# Side-chain chemistry at a minibinder interface with YdfH

A surface that mixes hydrocarbon with charge requires a binder to cover the nonpolar atoms without stranding charged groups away from water. The site on YdfH, a putative HTH-type transcriptional regulator from Pseudovibrio, posed this problem, with alanine, valine and leucine lying among glutamate, lysine and arginine.

Target sequence: MAIEQILATHKKESLADKAYRLIEELIVNLDLAPGMALTEGDLCERTGIGRTPVREAIKRLATEGLIVIRPRKGLFVSEIETSEYVLVLETRKPLEQLLVASAVDRATPEEREALHQCAEEILAQARKGDVKGYLRADKLFDEVLCAVSRNPFTARAVAPLQTMSRRAWSAFRGAEKLEDSAIRHHKLAEALANNDAANAEIATVEMMDHLTNFAVEQANKAKES

Starting minibinder, 63 residues in three helices: DDDDDDDRSEDAFREFVAVLFSIMRNLPPEEAIPILEQMLKEVDNPDLRRLIRILLGIARRRQ

Predicted starting complex, target first:
């Protein structure tokens, strides 16, 4: 029935979806550095995937602003501009607030528990000092939050901003402890688990304001060096 | 062999997540667990696999 049909459709990633996921991860993890020149051949080699699916993935990443396609000049990982990161967070904050408010209103007890377990994984990765594991767990938390909000328009609007924020945070976090960021996710997840709309909103605002203040500090440091 | 399917996107990922939560919402644990176990054998996306493991844990605690 519907479950069997969806399983048949989604049990294996298409090669294009796999290429997209692998390349996006390399960009967010900074294994492909901001401003780096890319070739299709290098991306095929790194992913183990053929040219046609890699080209499809490149088009998707370009639409999302992670790759820049310059005619006759080639492919580049997009730069990270600290001033742009501040503007990304300005836009993300109201969308994130809507996302969380929708999740408080609509999430089932099982969905709230799943978000809590995702936040526990973020915290576990932070305590191990595993930056790549942390970024992967953070992405899953965002994807689950988007799904349980039950508004695909909010999800489509915020997801690219979450990805851009994750990459920029990864690049600039420096001495900032992973655990401090993870505790903010855990605070939000606890409020959602308790169906506590007021504390969920507070946790969201605190998280977004912390990220914004961090981004402003990085922009100021870049001007002073 | 994977088929080329133009509707496989970020929405496809979220659609699958929605189906996983629908299973949890609509089925008792004794029915949900075998379905999730079978999905874990067949699904290759590592993020979806992680979520399936989380949901199995939840369902088993509620059994």
């Amino acid at each position: 029935m519907a479950i069997e049909q969806i399983l048949a459709t989604h049990k294996k990633e298409s090669l294009a979806d796999k290429a997209y996921r692998l390349i996006e991860e390399l960009i967010v993890n900074l294994d492909l550095a901001p401003g780096m020149a890319l070739t299709e051949g290098d991306l095929c080699e790194r992913t183990g995937i053929g040219r046609t699916p890699v080209r499809e993935a490149i088009k998707r990443l370009a639409t999302e602003g992670l790759i820049v396609i310059r005619p006759r000049k080639g492919l580049f990982v997009s730069e990270i501009e600290t001033s742009e990161y501040v503007l990304v967070l300005e836009t993300r904050k109201p969308l994130e607030q809507l996302l969380v408010a929708s999740a408080v209103d609509r999430a089932t007890p099982e969905e709230r528990e799943a978000l809590h377990q995702c936040a526990e994984e973020i915290l576990a990765q932070a305590r191990k000092g595993d930056v790549k594991g942390y970024l992967r767990a953070d992405k899953l938390f965002d994807e689950v939050l988007c799904a349980v909000s039950r508004n695909p328009f909010t999800a489509r609007a915020v997801a690219p901003l979450q990805t851009m924020s994750r990459r920029a945070w990864s690049a600039f976090r420096g001495a900032e402890k992973l655990e401090d960021s993870a505790i903010r996710h855990h605070k939000l997840a606890e409020a959602l688990a308790n169906n506590d709309a007021a504390n969920a909103e507070i946790a969201t605002v605190e998280m977004m304001d912390h990220l914004t203040n961090f981004a402003v500090e990085q922009a100021n440091k870049a001007k002073e060096s | 062999d994977d088929d080329d399917d133009d509707d496989r996107s970020e929405d496809a990922f979220r659609e699958f997540v929605a189906v996983l939560f629908s299973i949890m919402r609509n089925l008792p644990p004794e029915e949900a667990i075998p379905i999730l176990e079978q999905m874990l054998k067949e699904v290759d996306n590592p993020d979806l696999r992680r979520l399936i493991r989380i949901l199995l844990g939840i369902a088993r605690r509620r059994q």

All structures and binding effects were computed rather than measured, and may be mistaken. Substituted residues always belong to the binder.

## Helix 1 and its neighbours

Mutant 1 changed arginine 8 to threonine, glutamate 10 to isoleucine and phenylalanine 16 to glutamine, all in helix 1. Arg8 had no stable partner, Glu10 lay near target Glu64, and Phe16 rested on target Leu7 and His10. For predicted binding, the set was beneficial, and it was carried forward. The binder shifted, Thr8 met target Arg60, and Gln16 grazed target residues 10 to 12. Ile10 made no lasting contact but may have relieved charge repulsion, although no substitution was isolated.

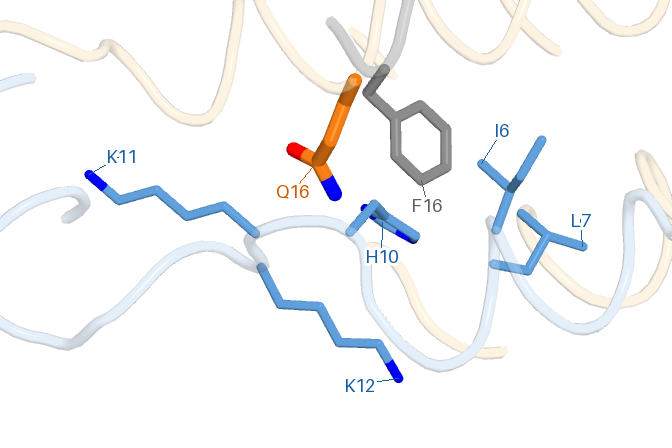
Phenylalanine 16 to glutamine near target Leu7, His10 and Lys11, with the old side chain gray, the new one orange and target residues blue. Only one of the repeated predictions is pictured each time, with dashes for its possible hydrogen bonds; the description keeps to bonds found in a majority of the models.

Mutant 2 changed phenylalanine 13 to leucine and, in helix 3, isoleucine 54 to leucine and isoleucine 58 to alanine. On the target, Phe13 had touched Glu143, Ile54 had touched Ala114 and Gln117, and Ile58 had covered Glu110, Glu113 and Ala114. The predicted affinity fell far below that of the best design so far. Both leucines kept the earlier partners, whereas Ala58 lost them, suggesting that a methyl group was too short.

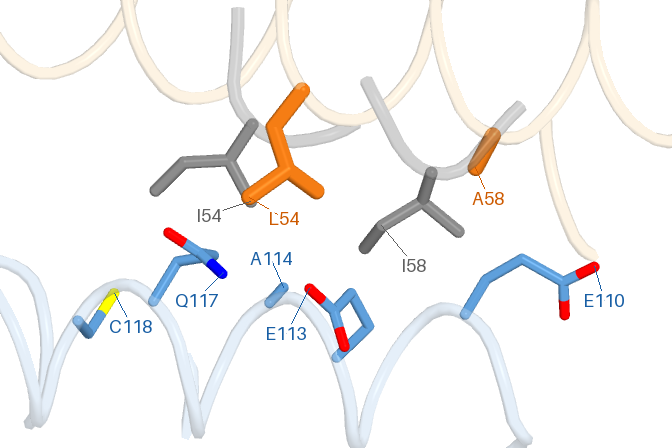
Isoleucine 54 to leucine and isoleucine 58 to alanine, with target Glu110, Glu113, Ala114 and Gln117.

Mutant 3 changed glutamine 16 to asparagine and, in helix 2, isoleucine 35 to histidine. Gln16 had brushed target residues 10 to 12, and Ile35 had touched target Ile3. The mutant was expected to bind about as well as the best design so far, and was not retained. Asn16 hydrogen-bonded to the backbone of target Lys11 and His35 met target Leu7, apparently an even exchange.

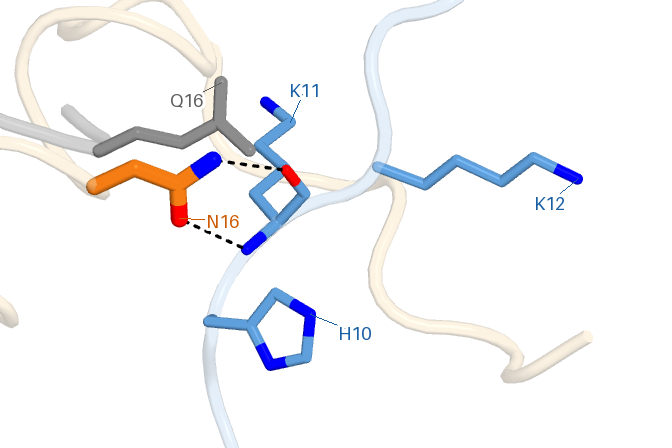
Glutamine 16 to asparagine, with target His10, Lys11 and Lys12.

Mutant 4 changed valine 19, which lay against target His10, to serine, and glutamate 42, salt-bridged from helix 2 to target Lys12, to glutamine. For modelled binding, the pair was roughly neutral and was set aside. Ser19 hydrogen-bonded to that histidine, while Gln42 only skimmed the lysine. A new bridge from binder Asp44 to target Lys18 may have offset the lost one.

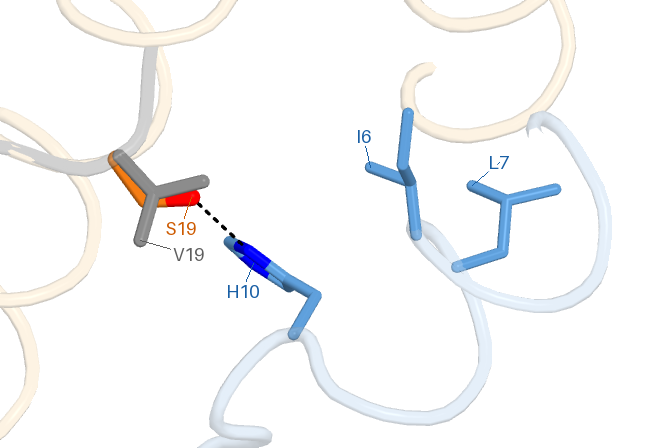
Valine 19 to serine, with target Ile6, Leu7 and His10.

Mutant 5 changed aspartate 11 to glutamate, arginine 14 to serine and glutamine 16 to asparagine. Asp11 had sat near target Glu143, Arg14 had grazed target Glu143, Ala155 and Arg156, and Gln16 had brushed target residues 10 to 12. The computed affinity trailed that of the best design so far. Glu11 paired with target Arg156, Ser14 touched target Ala147, and Asn16 again bonded to the target backbone. However, the binder shifted and its Arg25 lost a salt bridge to target Glu111, possibly outweighing these gains.

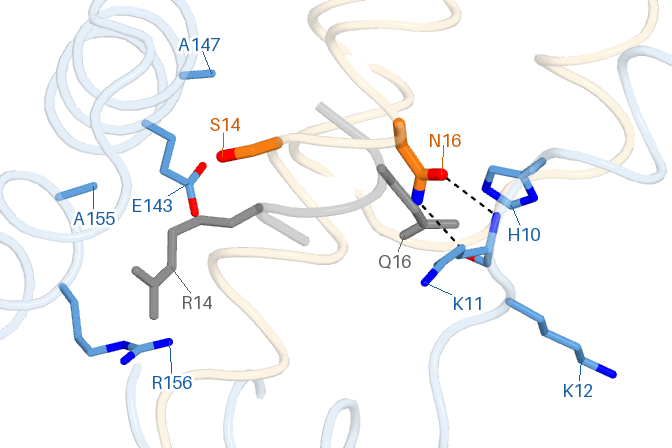
Glutamine 16 to asparagine and arginine 14 to serine, with target Lys11, Glu143 and Ala147.

Mutant 6 repeated aspartate 11 to glutamate and arginine 14 to serine, both near target Glu143, and added isoleucine 35 to histidine beside target Ile3. It was expected to bind far less tightly than the best design so far. The binder shifted, Glu11 and Ser14 made only glancing contacts, and His35 met target Leu7. Binder Arg25 again lost its bridge, so the shared substitutions may have unsettled helix 1.

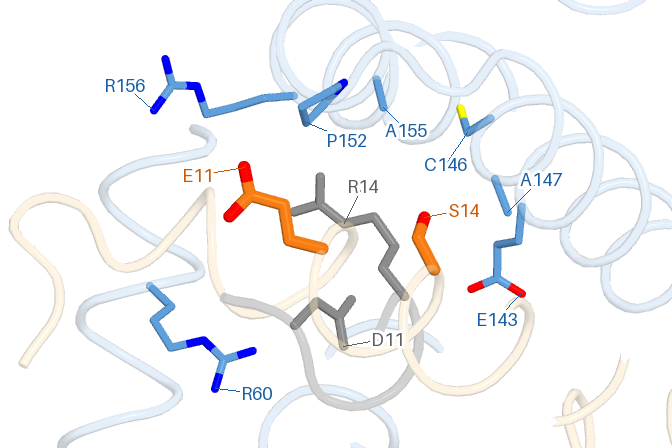
Arginine 14 to serine and aspartate 11 to glutamate, with target Glu143, Ala147, Pro152 and Arg156.

## The patch around target Val144 and the polar periphery

Mutant 7 changed phenylalanine 21 to valine, arginine 25 to lysine and isoleucine 35 to valine. From helix 1, Phe21 had spanned target Glu111, Ala114, Val144, Ala147 and Val148, and Arg25 had paired with Glu111; Ile35 had touched target Ile3. For predicted binding, the set was strongly detrimental. Val21 reached only target Glu111 and Val148, Lys25 lay unpaired against target Arg150, and Val35 kept its contact. Lost aromatic coverage and the missing salt bridge were both plausible causes.

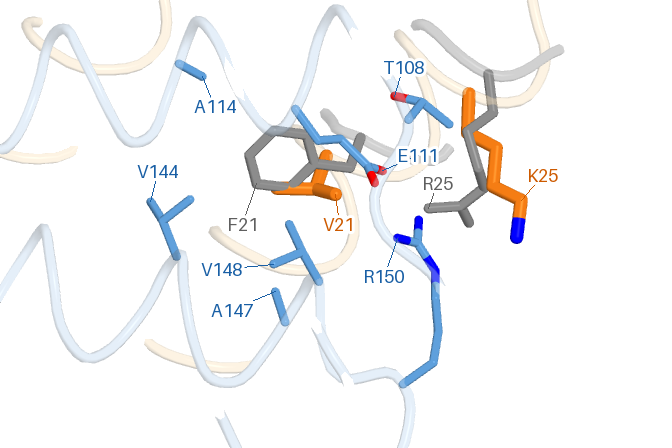
Phenylalanine 21 to valine and arginine 25 to lysine, with target Glu111, Val144, Val148 and Arg150.

Mutant 8 changed isoleucine 54 to leucine and arginine 61 to glutamate in helix 3. Ile54 had rested on target Ala114 and Gln117, and Arg61 had bridged to target Glu113. The modelled affinity lagged far behind that of the best design so far. Leu54 kept only the glutamine contact, and Glu61 found no partner. An acid probably suited this glutamate-rich stretch poorly, though the leucine may have contributed.

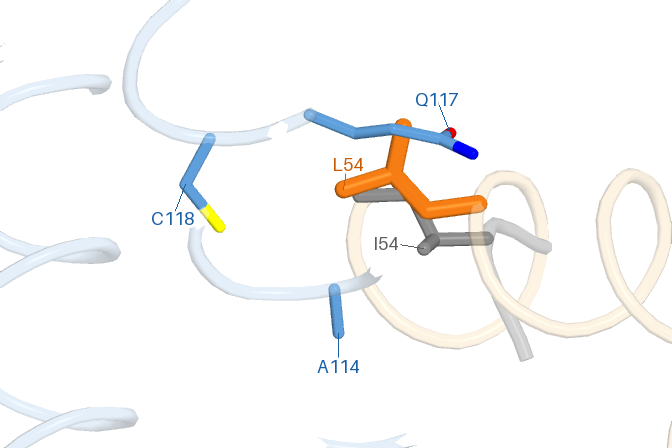
Isoleucine 54 to leucine, with target Ala114, Gln117 and Cys118.

Mutant 9 changed aspartate 47 to serine, isoleucine 54 to asparagine and leucine 55 to phenylalanine, also in helix 3. Asp47 had paired with target Arg136, Ile54 had covered target Ala114 and Gln117, and Leu55 had grazed that alanine. The mutant was expected to bind much more weakly than the best design so far. It could not be placed reliably on the target, so contacts offered no explanation.

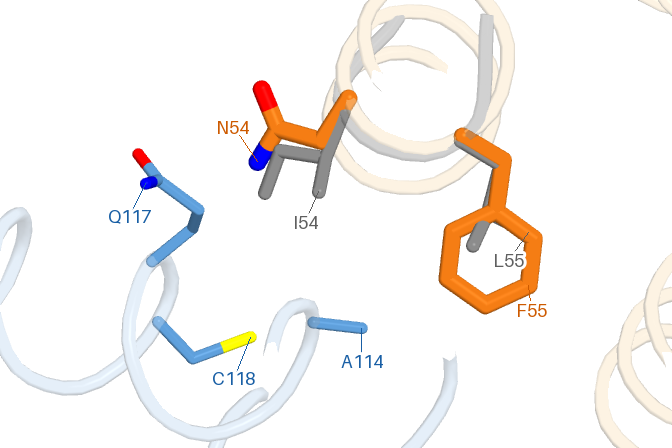
Isoleucine 54 to asparagine and leucine 55 to phenylalanine, overlaid on the earlier pose beside target Ala114, Gln117 and Cys118.

Mutant 10 changed threonine 8 and glutamate 15, which touched target Arg60 and Lys11 respectively, to tryptophan. For computed binding, the pair was about neutral and was not kept. Trp8 had no persistent partner and Trp15 lay against the same lysine, suggesting that these helix 1 positions had room for bulk but little use for it.

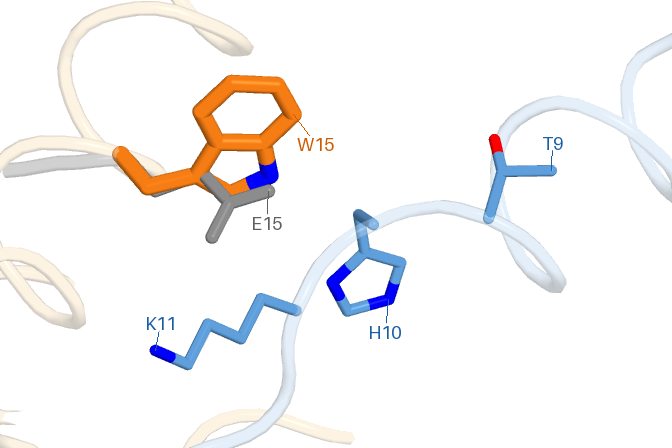
Glutamate 15 to tryptophan, with target Thr9, His10 and Lys11.

Mutant 11 changed glutamate 15 to arginine, asparagine 45 to histidine and arginine 53 to glutamate. Glu15 had touched target Lys11, the loop residue Asn45 had touched target Arg21, and Arg53 in helix 3 had no regular partner. The predicted affinity roughly equalled that of the best design so far, which stood. His45 hydrogen-bonded to target Arg21 and touched target Glu13. Neither reversed charge engaged the target, perhaps explaining the tolerance.

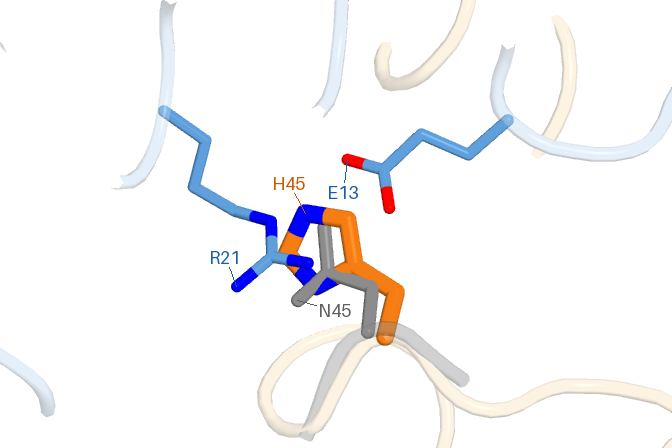
Asparagine 45 to histidine, with target Glu13 and Arg21.

Mutant 12 changed isoleucine 10, which lacked a stable contact, to tryptophan, and leucine 51, which met target Val144 from helix 3, to lysine. It was expected to bind far less tightly than the best design so far. No dependable arrangement of the complex emerged. Burying a charge against valine would be costly, but harm from the tryptophan could not be excluded.

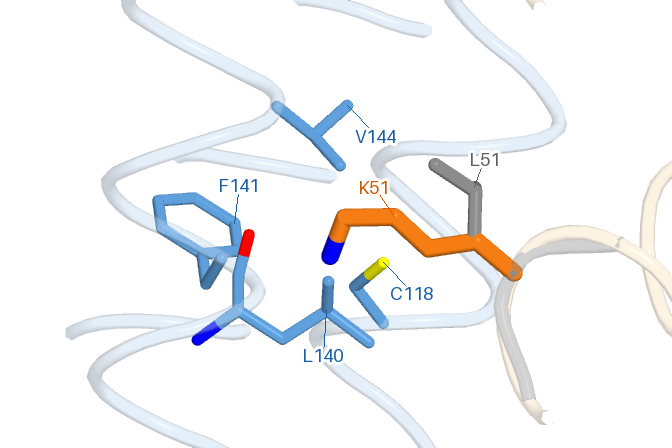
Leucine 51 to lysine, overlaid on the earlier pose beside target Leu140, Phe141 and Val144.

Mutant 13 changed alanine 12 to lysine, phenylalanine 21 to valine and arginine 25 to glycine. Ala12 had touched target Lys11, Phe21 had covered the patch around target Val144, and Arg25 had engaged target Thr108 and Glu111. For modelled binding, the set was highly detrimental. The binder shifted, Val21 retained only target Glu111, and Lys12 and Gly25 made marginal contacts. As in mutant 7, the ring and salt bridge vanished together, so either loss might have been responsible.

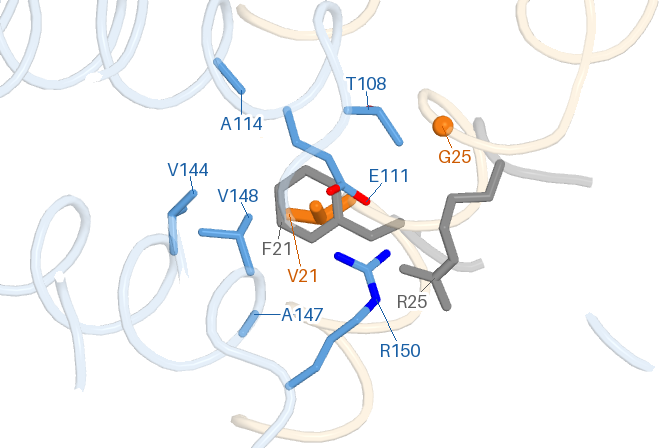
Phenylalanine 21 to valine and arginine 25 to glycine, with target Thr108, Glu111, Val144 and Val148.

Mutant 14 changed phenylalanine 13 to asparagine, methionine 24 to lysine and arginine 61 to tyrosine. The old residues had met target Glu143, Glu110 and Glu113, respectively. The computed affinity fell far short of that of the best design so far. The binder adopted a different pose, with Lys24 bridging to target Asp105 and the other two disengaged. The new ion pair apparently could not replace the original contacts.

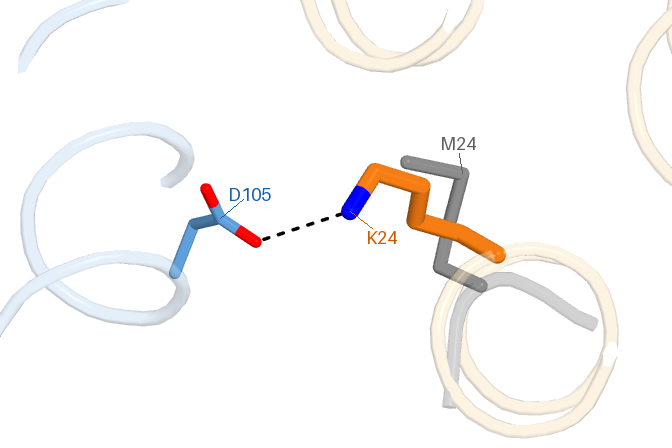
Methionine 24 to lysine beside target Asp105, with the old binder overlaid on the new pose.

## Helices 2 and 3 and the start of helix 1

Mutant 15 changed methionine 39 to valine in helix 2 and leucine 51 to phenylalanine. Met39 had lain on target Leu7 and His10, and Leu51 on target Val144. The mutant was expected to bind more tightly than the best design so far, and both substitutions were carried forward. Val39 kept the same partners, while Phe51 covered target Leu140 as well as Val144. The binder shifted, bringing its Phe13 onto target Leu140 and its Arg14 onto target Cys146 and Ala147. Broader nonpolar packing was a likely reason.

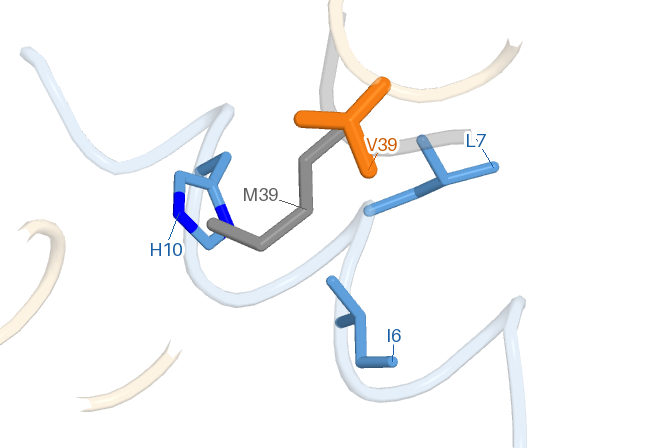
Methionine 39 to valine, with target Ile6, Leu7 and His10.

Mutant 16 changed arginine 14 to serine, and both isoleucine 35 and asparagine 45 to histidine. Arg14 had by then bridged to target Glu143 and lain along target Cys146, Ala147 and Ala155; Ile35 had touched target Ile3, and Asn45 had hydrogen-bonded to target Glu13. For predicted binding, the set was strongly detrimental. Ser14 reached only target Ala147, while the histidines kept their neighbours without that hydrogen bond. Each histidine had appeared in a neutral mutant, making the lost arginine the likeliest cause.

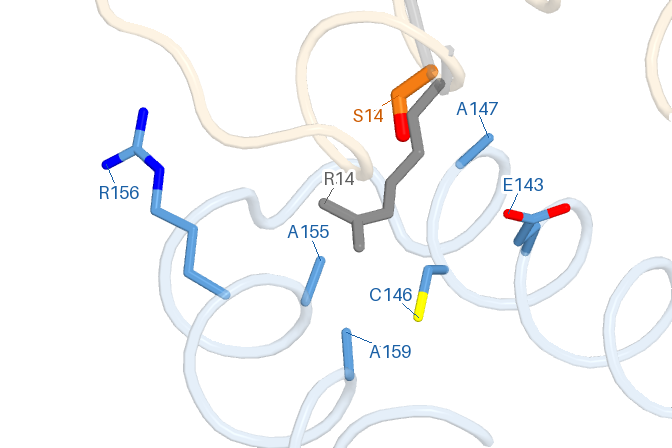
Arginine 14 to serine, with target Glu143, Cys146, Ala147 and Ala155.

Mutant 17 changed aspartates 7 and 11 to glutamate and serine 9 to proline. Asp7 had no stable partner, Ser9 had hydrogen-bonded to target Asp17, and Asp11 had paired with target Arg156. The modelled affinity trailed that of the best design so far by a wide margin. Glu7 stayed free and Glu11 kept the bridge, but binder Arg14 lost its bridge to target Glu143. Pro9 touched target Asp17, Tyr20 and Arg60, yet could not donate a hydrogen bond and may have distorted the helix.

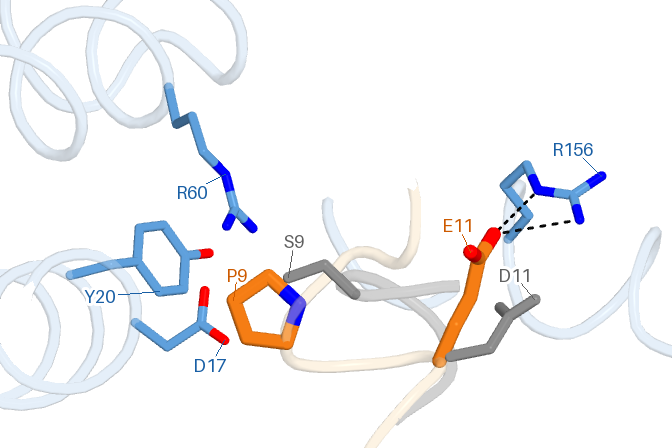
Serine 9 to proline and aspartate 11 to glutamate near target Asp17, Tyr20, Arg60 and Arg156, with the old binder overlaid on the new pose.

Mutant 18 changed isoleucine 35, on target Ile3, to histidine, and phenylalanine 51, on target Leu140 and Val144, back to leucine. It was expected to bind much less tightly than the best design so far. His35 scarcely reached its partner, and both Leu51 and binder Phe13 lost target Leu140. Because His35 had been tolerated in mutant 3, this pointed to the ring at position 51, although the backgrounds differed.

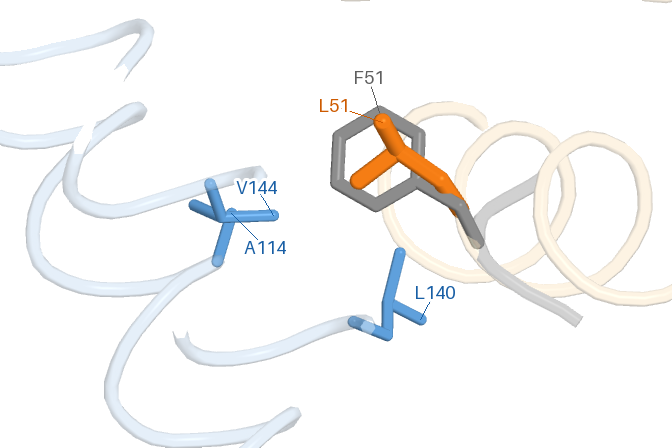
Phenylalanine 51 to leucine, with target Ala114, Leu140 and Val144.

## The whole interface

Mutant 15 was the best design overall and was predicted to bind far better than the start. It carried Thr8, Ile10 and Gln16 from mutant 1, together with Val39 and Phe51.

Final sequence: DDDDDDDTSIDAFREQVAVLFSIMRNLPPEEAIPILEQVLKEVDNPDLRRFIRILLGIARRRQ

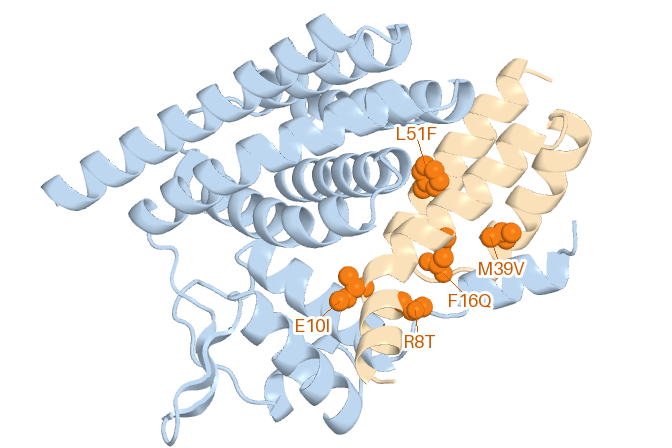
The final complex, with the target pale blue, the binder pale orange and side chains that differ from the start as orange spheres.

The predictions favored large nonpolar side chains at the centre: Phe13, Phe21 and Phe51 over the target helix bearing Leu140, Val144 and Val148, and Ile54 and Ile58 along the target helix bearing Ala114 and Gln117. Around them they favored complementary polar groups, with Arg14 facing target Glu143, Arg61 facing target Glu113, Asp11 facing target Arg156, and Ser9 bonding to target Asp17. Binder positions 8, 15, 19, 42 and 53 appeared more permissive.

The predictions disfavored mutants that shrank the central side chains or made them polar, removed the arginines at binder positions 14, 25 or 61, or put proline at position 9. The case for Arg25 was least clear, since it changed only alongside Phe21 and had no salt bridge in the final complex. Every mutant combined substitutions, so each preference for a single position remained an inference.